User: The target is a DUF1307 domain-containing protein from Erysipelotrichaceae: MKKFLAFACAAVLLAGCGSSEPKKETKTCSMEEAGMKMSIKMDAEDDVIKKMEMSYVFPGSMLGGDVSKLKEDDLKTMGDAVLSQLGIKEGEGIAAVFKADGKDLKATINIDLTKADTDILKKQFKMEGNTKNIKLSETVKSGEADGATCK

The starting minibinder is: QRRRRRRRRRRRRSFKKMMLQMLVIILSELLKFLGSKGAKKIERVLEPVQKKEEEEEEEEEEEEEEEED

Here is the predicted structure of the unmutated complex.
């Protein structure tokens, strides 16, 4: 009662190409300007940047040796002042932290592009277009064209 | 072709301008917390950074004009 049908044309196994998880990628672009080391670490999903960490290292010689005179309260106040100058309210996806790094001073700006105020990103960070659709690949190319090393 | 030029220009301005703009803000706050020696050194760095931003914007305008001819 069971019949086997001869395969006249190959049974095409359509492997279900379901949606894959978002491709996560991290790139860090670094450059040096006037003796300062600068970098951006960018975390992307499907080539769309979701988070940025901007880092600036100021050599102690540039600061006149004043890093040892900066107290923890001064460093905190400096971070709060940067945020205030940017017009950032509490908990708006942007943080600024200053820390001593040996004789050097390190400033770190963390940006969550999914939470940060779009007008602040455009006005203060000079981001153009849709800030929720900034492409990592294009940003890396721009950085390399400007002399940055991206890894 | 004109749209490709605008996107290329926007891309260049986005990266370096973002880095330098934030650098200027940070240096301005540093001046408030440094002694006179440190402040003078920071002022020497700040002026060239701002001048470099102006030069890059001027270069982008020149590239656009050349392409239209």
């Amino acid at each position: 009662m069971k019949k086997f049908l001869a395969f006249a044309c190959a049974a095409v196994l359509l492997a279900g190409c379901g949606s894959s998880e978002p491709k996560k990628e991290t790139k860090t672009c670094s450059m040096e300007e006037a003796g300062m080391k600068m970098s951006i670490k960018m975390d992307a999903e499907d080539d769309v940047i979701k988070k940025m960490e901007m880092s600036y290292v100021f050599p102690g010689s540039m600061l006149g040796g004043d890093v040892s005179k900066l107290k923890e309260d001064d460093l905190k106040t400096m971070g709060d002042a940067v945020l205030s100058q940017l017009g950032i309210k509490e908990g708006e996806g942007i943080a600024a932290v200053f820390k001593a790094d040996g004789k050097d001073l390190k400033a770190t700006i963390n940006i969550d592009l999914t939470k940060a105020d779009t007008d602040i990103l455009k006005k203060q960070f000079k981001m153009e277009g849709n800030t929720k659709n900034i492409k990592l690949s294009e940003t890396v190319k721009s950085g390399e064209a400007d002399g940055a090393t991206c890894k | 072709q004109r749209r490709r030029r605008r996107r290329r220009r926007r891309r260049r301005r986005s990266f370096k301008k973002m880095m330098l703009q934030m650098l200027v803000i940070i240096l301005s706050e540093l001046l408030k917390f440094l002694g006179s020696k440190g402040a003078k050194k920071i002022e020497r760095v700040l002026e060239p950074v701002q001048k470099k931003e102006e030069e890059e914007e001027e270069e982008e305008e020149e590239e656009e004009e050349e392409e239209e001819d």

Where do they meet?

Advisor: The binder's first helix lies against a largely hydrophobic site, formed by target strands bearing Ile40, Tyr56 and Phe58 and by neighbouring helices. A loop and a second binder helix reach the target's Met78, Met62 and Leu63. All structures and binding outcomes here are predictions, with no experimental measurements behind them. Each design is compared with the template, the best one so far.

User: Does the R10N, G35N, I42W design show enhanced predicted affinity over the start?

Advisor: No, comparable, so the start remains the template. In the binder's second helix, Trp42 keeps isoleucine's contacts with target Met62 and Leu63 and adds Gly64. Loop residue Asn35 loses glycine's backbone hydrogen bond to target Asp66, and position 10 has no lasting contact either way. Gains and losses may cancel.

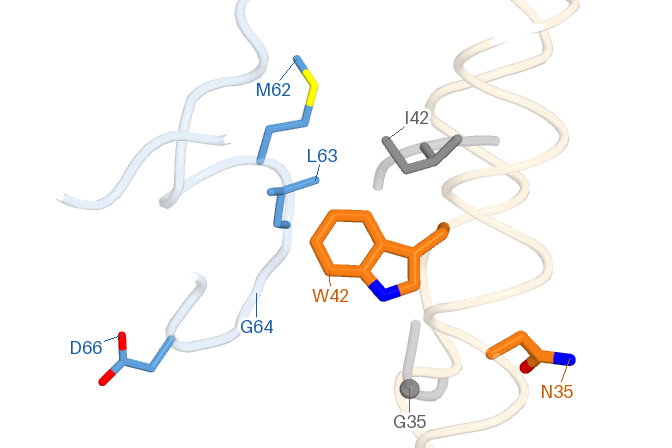
I42W and G35N near target Met62, Leu63, Gly64 and Asp66, with old side chains gray, new ones orange and target residues blue. Dashes in these pictures mark polar contacts in a single prediction; the text follows the consensus of the predictions, so the two can differ.

User: With M22F and L30F, is the binder expected to hold on as well as before?

Advisor: No, less well. In the template's first helix, Met22 nestles among target Met54, Tyr56, Leu86, Ile109 and Phe125, while Leu30 meets target Phe58, Met78 and Leu105. Rigid rings may crowd these spaces, but the variant cannot be placed reliably, and neither swap can be blamed alone.

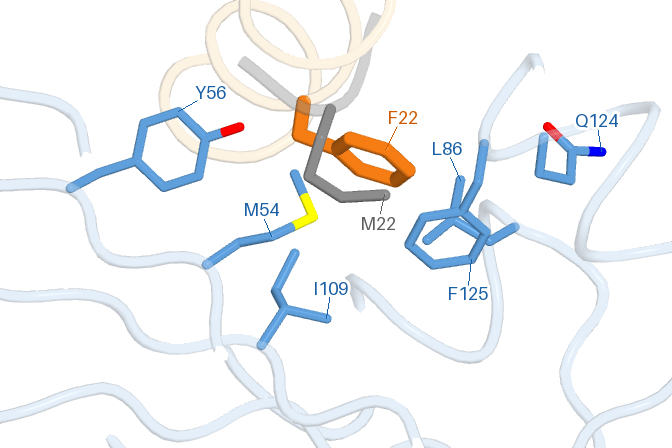
M22F among target Met54, Tyr56, Leu86, Ile109 and Phe125.

User: Which better describes the E29V, L34F design in the predictions: stronger than the template, or weaker?

Advisor: Stronger, and it becomes the template. Val29, late in the first helix, touches target Ala81 and Val82 as glutamate did, without putting a charge beside them. In the loop, Leu34 only grazed target Leu63, whereas Phe34 rests against it. Both plausibly suit this nonpolar surface, though their contributions cannot be separated.

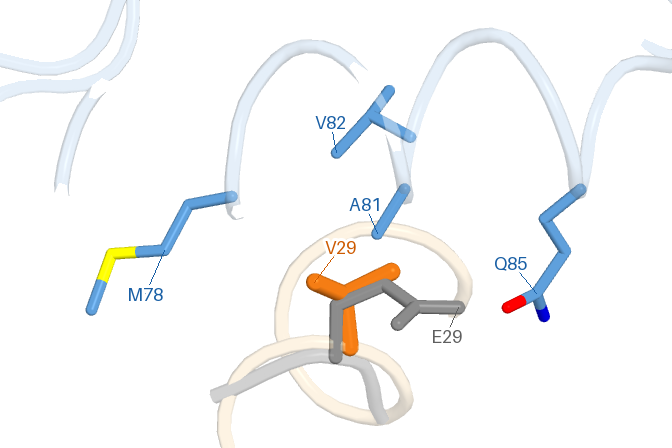
E29V beside target Met78, Ala81, Val82 and Gln85.

User: Do K16R, G38A and K41R weaken predicted binding?

Advisor: No, they strengthen it, and all three join the template. First-helix Arg16 retains lysine's contacts with target Asp146 and adds a salt bridge to Glu33. In the second helix, Ala38 settles against target Leu63, which glycine hardly reached. Arg41 keeps target Met62 but loses Gly64 and a hydrogen bond to Ser61's backbone. The new salt bridge and methyl group may outweigh those losses.

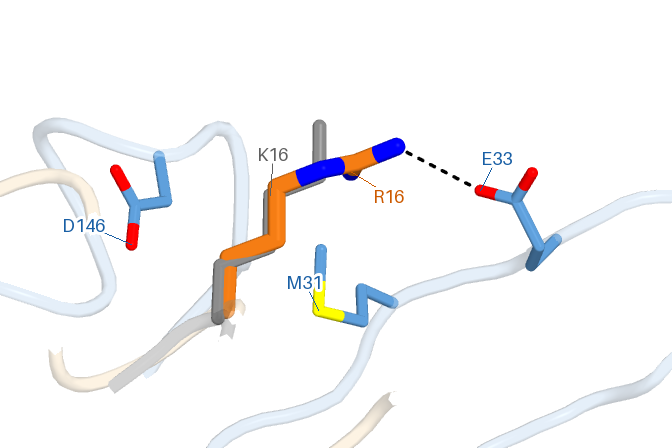
K16R with target Met31, Glu33 and Asp146.

User: Is the Q21L, R41V, V45I design predicted to bind better, worse or the same?

Advisor: Far worse. In the template, first-helix Gln21 lies against target Lys126, while second-helix Arg41 and Val45 share target Met62, with Val45 also reaching target Met36. The variant has no trustworthy bound arrangement, so contacts cannot show which swap does the damage.

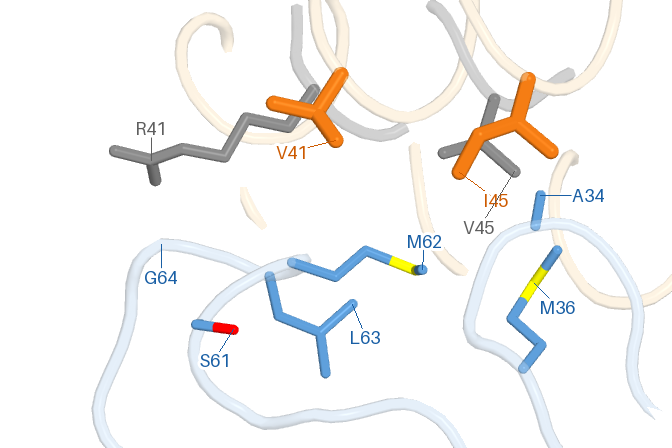
V45I and R41V near target Met36, Ser61, Met62 and Leu63.

User: Do R16Q, I26R and V45I enhance computed affinity over the template?

Advisor: No, it is greatly diminished, and the binder's placement is uncertain. Gln16 lacks the charge for the salt bridge to target Glu33. First-helix Ile26 sits among target Tyr56, Phe58, Phe98, Ala107 and Ile109, where burying arginine's charge would probably be costly. V45I appears again, though, and cannot be ruled out.

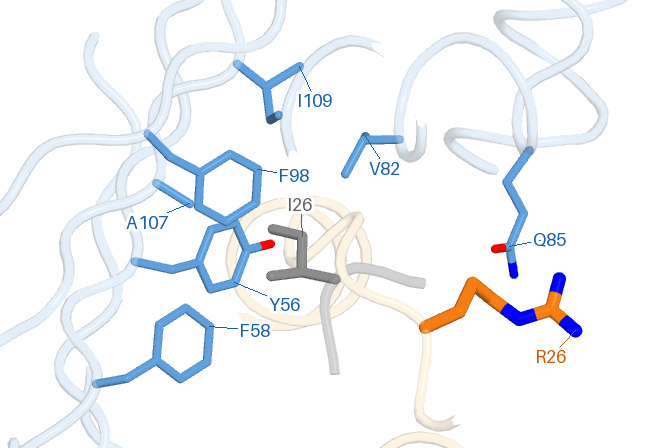
I26R, laid onto the earlier design's pose, among target Tyr56, Phe58, Phe98, Ala107 and Ile109.

User: With F15I, R16S and L23K, does the modelled binder still hold on as well?

Advisor: No, much less well, and no dependable pose emerges. The template's Phe15 fills a pocket including target Cys29, Met31 and Ile40, and its Leu23 meets target Met36, Met38, Tyr56 and Phe58. These first-helix swaps may underfill the pocket and bury a charge, while Ser16 cannot form arginine's salt bridge.

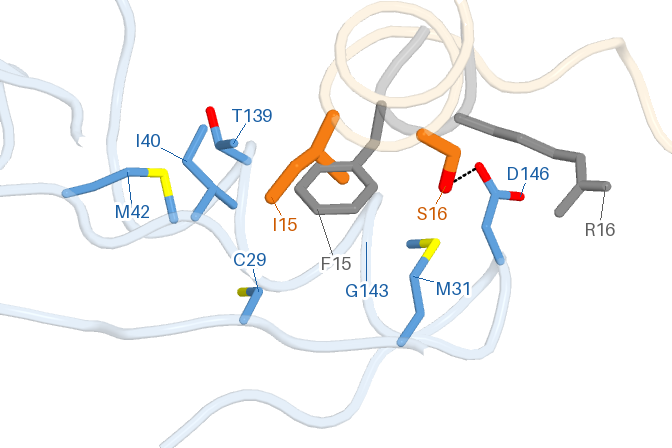
F15I and R16S near target Cys29, Met31, Ile40 and Asp146.

User: Is the R13L, Q21T, F33S design a stronger predicted binder than the template, or a weaker one?

Advisor: Neither; it is about equivalent, and the template stays. First-helix Arg13 only brushed target Asp146, whereas Leu13 reaches target Met127, Ile134 and Thr139. Binder Thr21 still meets target Lys126, and loop Ser33 keeps target Met78 but loses Thr77. The added contacts bring no net gain.

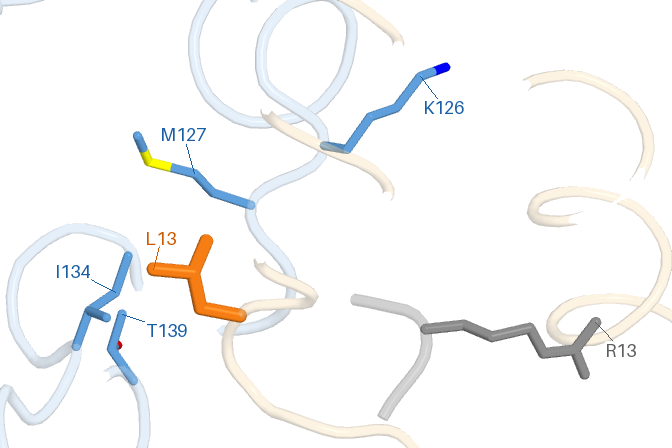
R13L, with the old binder laid onto the new pose, near target Lys126, Met127, Ile134 and Thr139.

User: Does I42A make this a weaker binder in the predictions?

Advisor: Yes, far weaker. Second-helix Ile42 leans on target Leu63, but alanine falls short, and binder Ala38 loses its hold on that leucine too. Since tryptophan was tolerated in an earlier combination, this position seems to need hydrophobic bulk more than one exact shape.

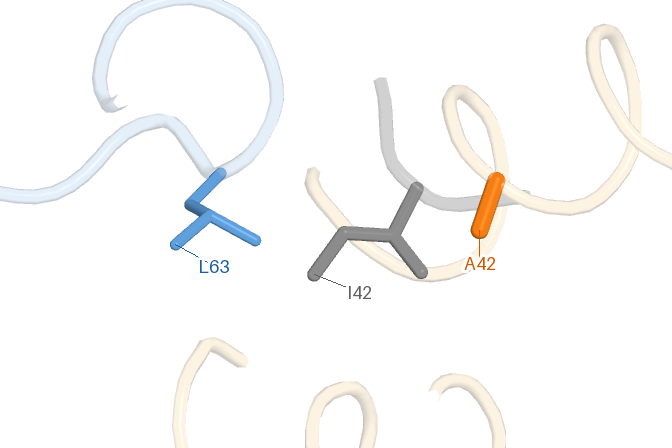
I42A beside target Leu63.

User: Is computed binding better, worse or the same with R12L and I26Y?

Advisor: Worse. Leu12 gives up arginine's hydrogen bond to the backbone of target Ala145. Further along the first helix, Tyr26 stays in the aromatic pocket but trades target Ile109 for Val82, and binder Leu30 loses target Leu105. A larger, more polar group may fit poorly here, although either swap could be responsible.

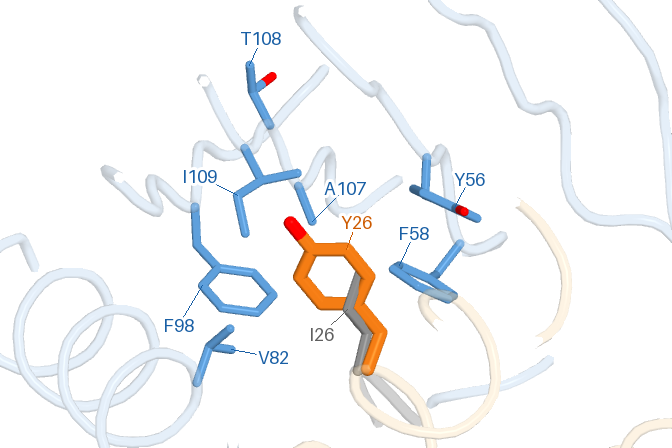
I26Y among target Tyr56, Phe58, Val82, Phe98 and Ile109.

User: Does the I25Y, F33H, A38L design show enhanced predicted affinity?

Advisor: No, sharply diminished. The template's first-helix Ile25 touches target Gln85, its loop Phe33 covers target Thr77 and Met78, and its Ala38 abuts target Leu63. Added bulk at 25 and 38, or polarity at 33, could disturb that fit, but the new pose is too uncertain to tell.

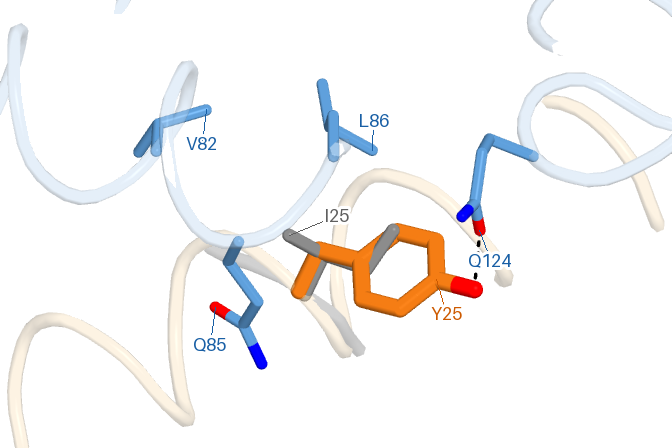
I25Y near target Val82, Gln85, Leu86 and Gln124.

User: With P48E, is the binder expected to hold on as well as before?

Advisor: Yes, and even better, so Glu48 enters the template. Neither residue makes lasting contact with the target. Proline lacks the backbone hydrogen needed for helical hydrogen bonding, so replacing it may steady the second helix. Elsewhere, binder Ser14 and Phe15 gain hydrogen bonds to target Ser142 and Asp146, respectively, while binder Arg11 loses one. The benefit appears indirect.

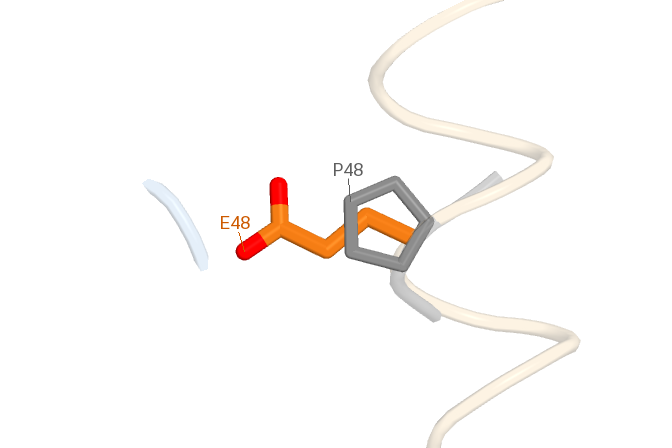
P48E, with no target residue close enough to be drawn.

User: Which describes K17R in the predictions: stronger than the template, or weaker?

Advisor: Neither; it comes out about level and is not kept. First-helix Lys17 only skims target Lys126, while Arg17 forms a salt bridge with target Glu128. The cost of drawing those charges out of water may offset their attraction.

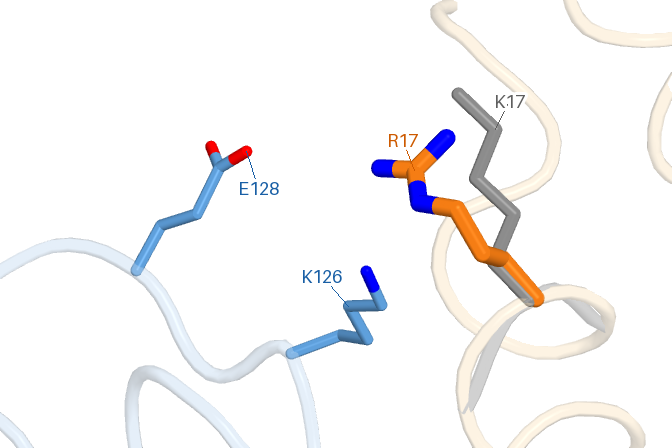
K17R with target Lys126 and Glu128.

User: Do Q21T and M22A weaken modelled binding?

Advisor: Yes, it is weaker. Binder Thr21 preserves the contact with target Lys126, but Ala22 retains only target Tyr56 and Phe125, losing Met54, Leu86 and Ile109. An underfilled pocket is the likelier cause, as Q21T also appeared in a neutral design, though neither swap is isolated.

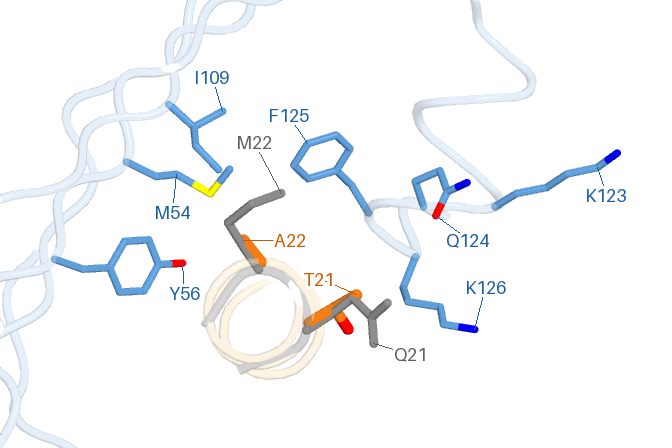
M22A and Q21T near target Met54, Tyr56, Ile109, Phe125 and Lys126.

User: Is the R10L, R16Y, L20F design expected to bind better, worse or the same?

Advisor: Worse. Of these first-helix residues, Leu10 makes no lasting contact, and Phe20 meets target Glu33 and Met38 as leucine did. Tyr16 loses the salt bridge to target Glu33 and most contact with Asp146. That is the clearest change, suggesting this acidic patch prefers a positive partner.

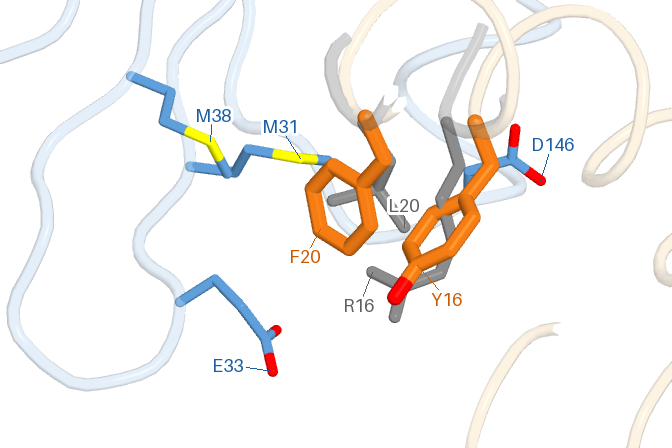
R16Y and L20F near target Met31, Glu33, Met38 and Asp146.

User: Does M22L enhance predicted affinity over the template?

Advisor: No, it diminishes it. Binder Leu22 still contacts target Met54, Tyr56, Ile109 and Phe125, but no longer Leu86. Methionine's longer, flexible, unbranched chain may follow this pocket better, which also fits the phenylalanine and alanine designs.

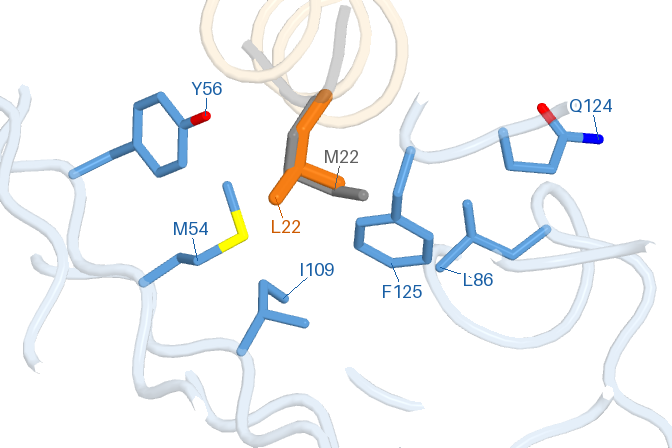
M22L among target Met54, Tyr56, Leu86, Ile109 and Phe125.

User: With L27F, does the modelled binder still hold on as well?

Advisor: No, less well. First-helix Phe27 keeps leucine's contacts with target Met36 and Phe58 and adds Met62. However, binder Ile26 loses target Ile109, and binder Val45 loses target Met36. The ring may make room for itself at its neighbours' expense.

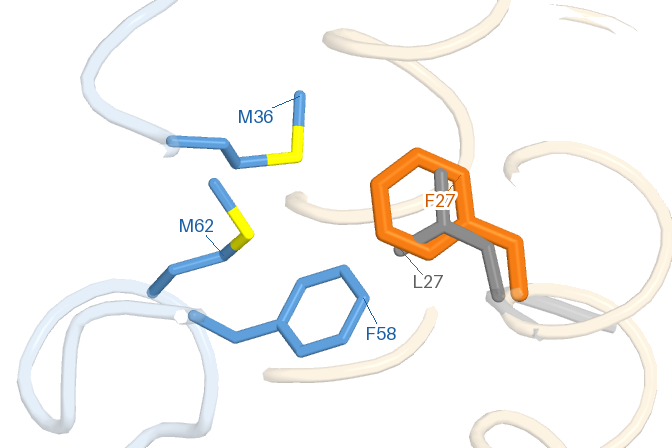
L27F beside target Met36, Phe58 and Met62.

User: Is L20I a stronger predicted binder than the template, or a weaker one?

Advisor: A stronger one, and it becomes the template. First-helix Ile20 touches target Glu33 and Met38 just as leucine did, so its own contacts do not explain the gain. Binder Met19 now reaches target Met31, and binder Leu23 reaches target Glu33, perhaps reflecting a snugger seating of the helix.

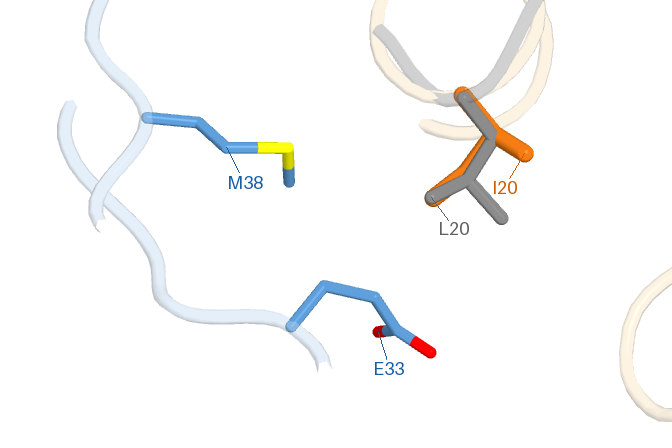
L20I beside target Glu33 and Met38.

User: Do M22G, I42A and V45A weaken computed binding?

Advisor: Yes, by a wide margin. Binder Gly22 leaves methionine's pocket nearly empty, Ala42 loses target Leu63, and Ala45 keeps target Met62 but loses Met36. Both binder helices shed hydrophobic contact, and glycine may also loosen the first. I42A alone already caused a large predicted drop.

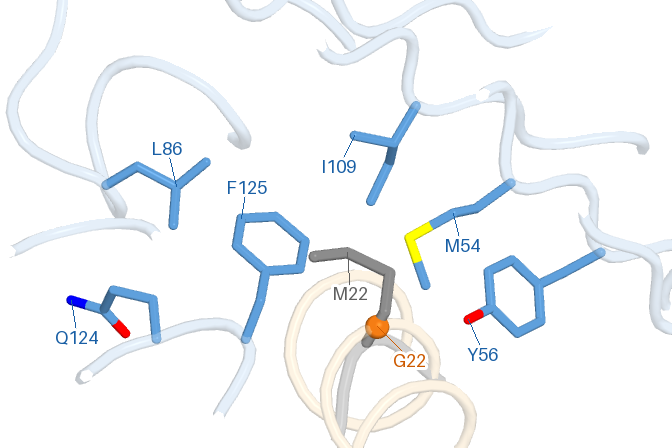
M22G among target Met54, Tyr56, Leu86, Ile109 and Phe125.

User: Which design is best overall, and what does this target want?

Advisor: The best carries E29V, L34F, K16R, G38A, K41R, P48E and L20I, and is predicted to bind far better than the start: QRRRRRRRRRRRRSFRKMMIQMLVIILSVLLKFFGSKAAKRIERVLEEVQKKEEEEEEEEEEEEEEEED

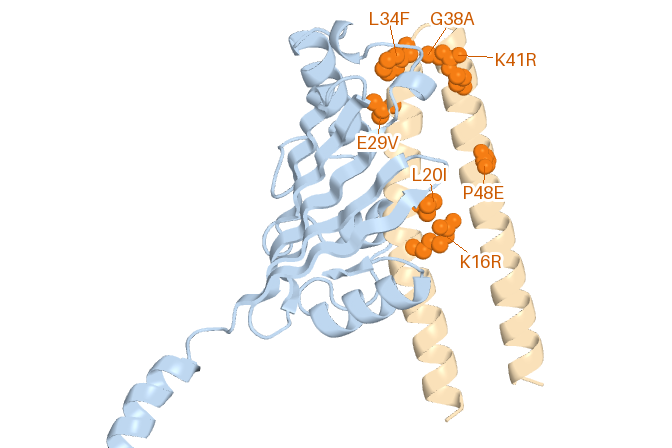
The whole final complex, with the target pale blue, the binder pale orange and side chains that differ from the start as orange spheres.

The predictions favor a closely fitted hydrophobic face on the binder's first helix: aromatic Phe15, flexible Met22, and aliphatic Ile20, Leu23, Ile26, Leu27 and Leu30. Single swaps support the choices at 20, 22 and 27; the others rest on contacts and combined swaps. The second helix does best with a sizeable hydrophobic residue at 42 against target Leu63, and with glutamate rather than proline at 48.

Less certainly, they favor nonpolar Val29 and Phe34, small Ala38, and a positive Arg16 beside the target's Glu33 and Asp146. They argue against putting charge into the hydrophobic face, shrinking binder positions 22 or 42, or forcing rings into 22, 26, 27 or 30. An extra contact is not enough by itself, so judge each swap by what happens to its neighbours as well.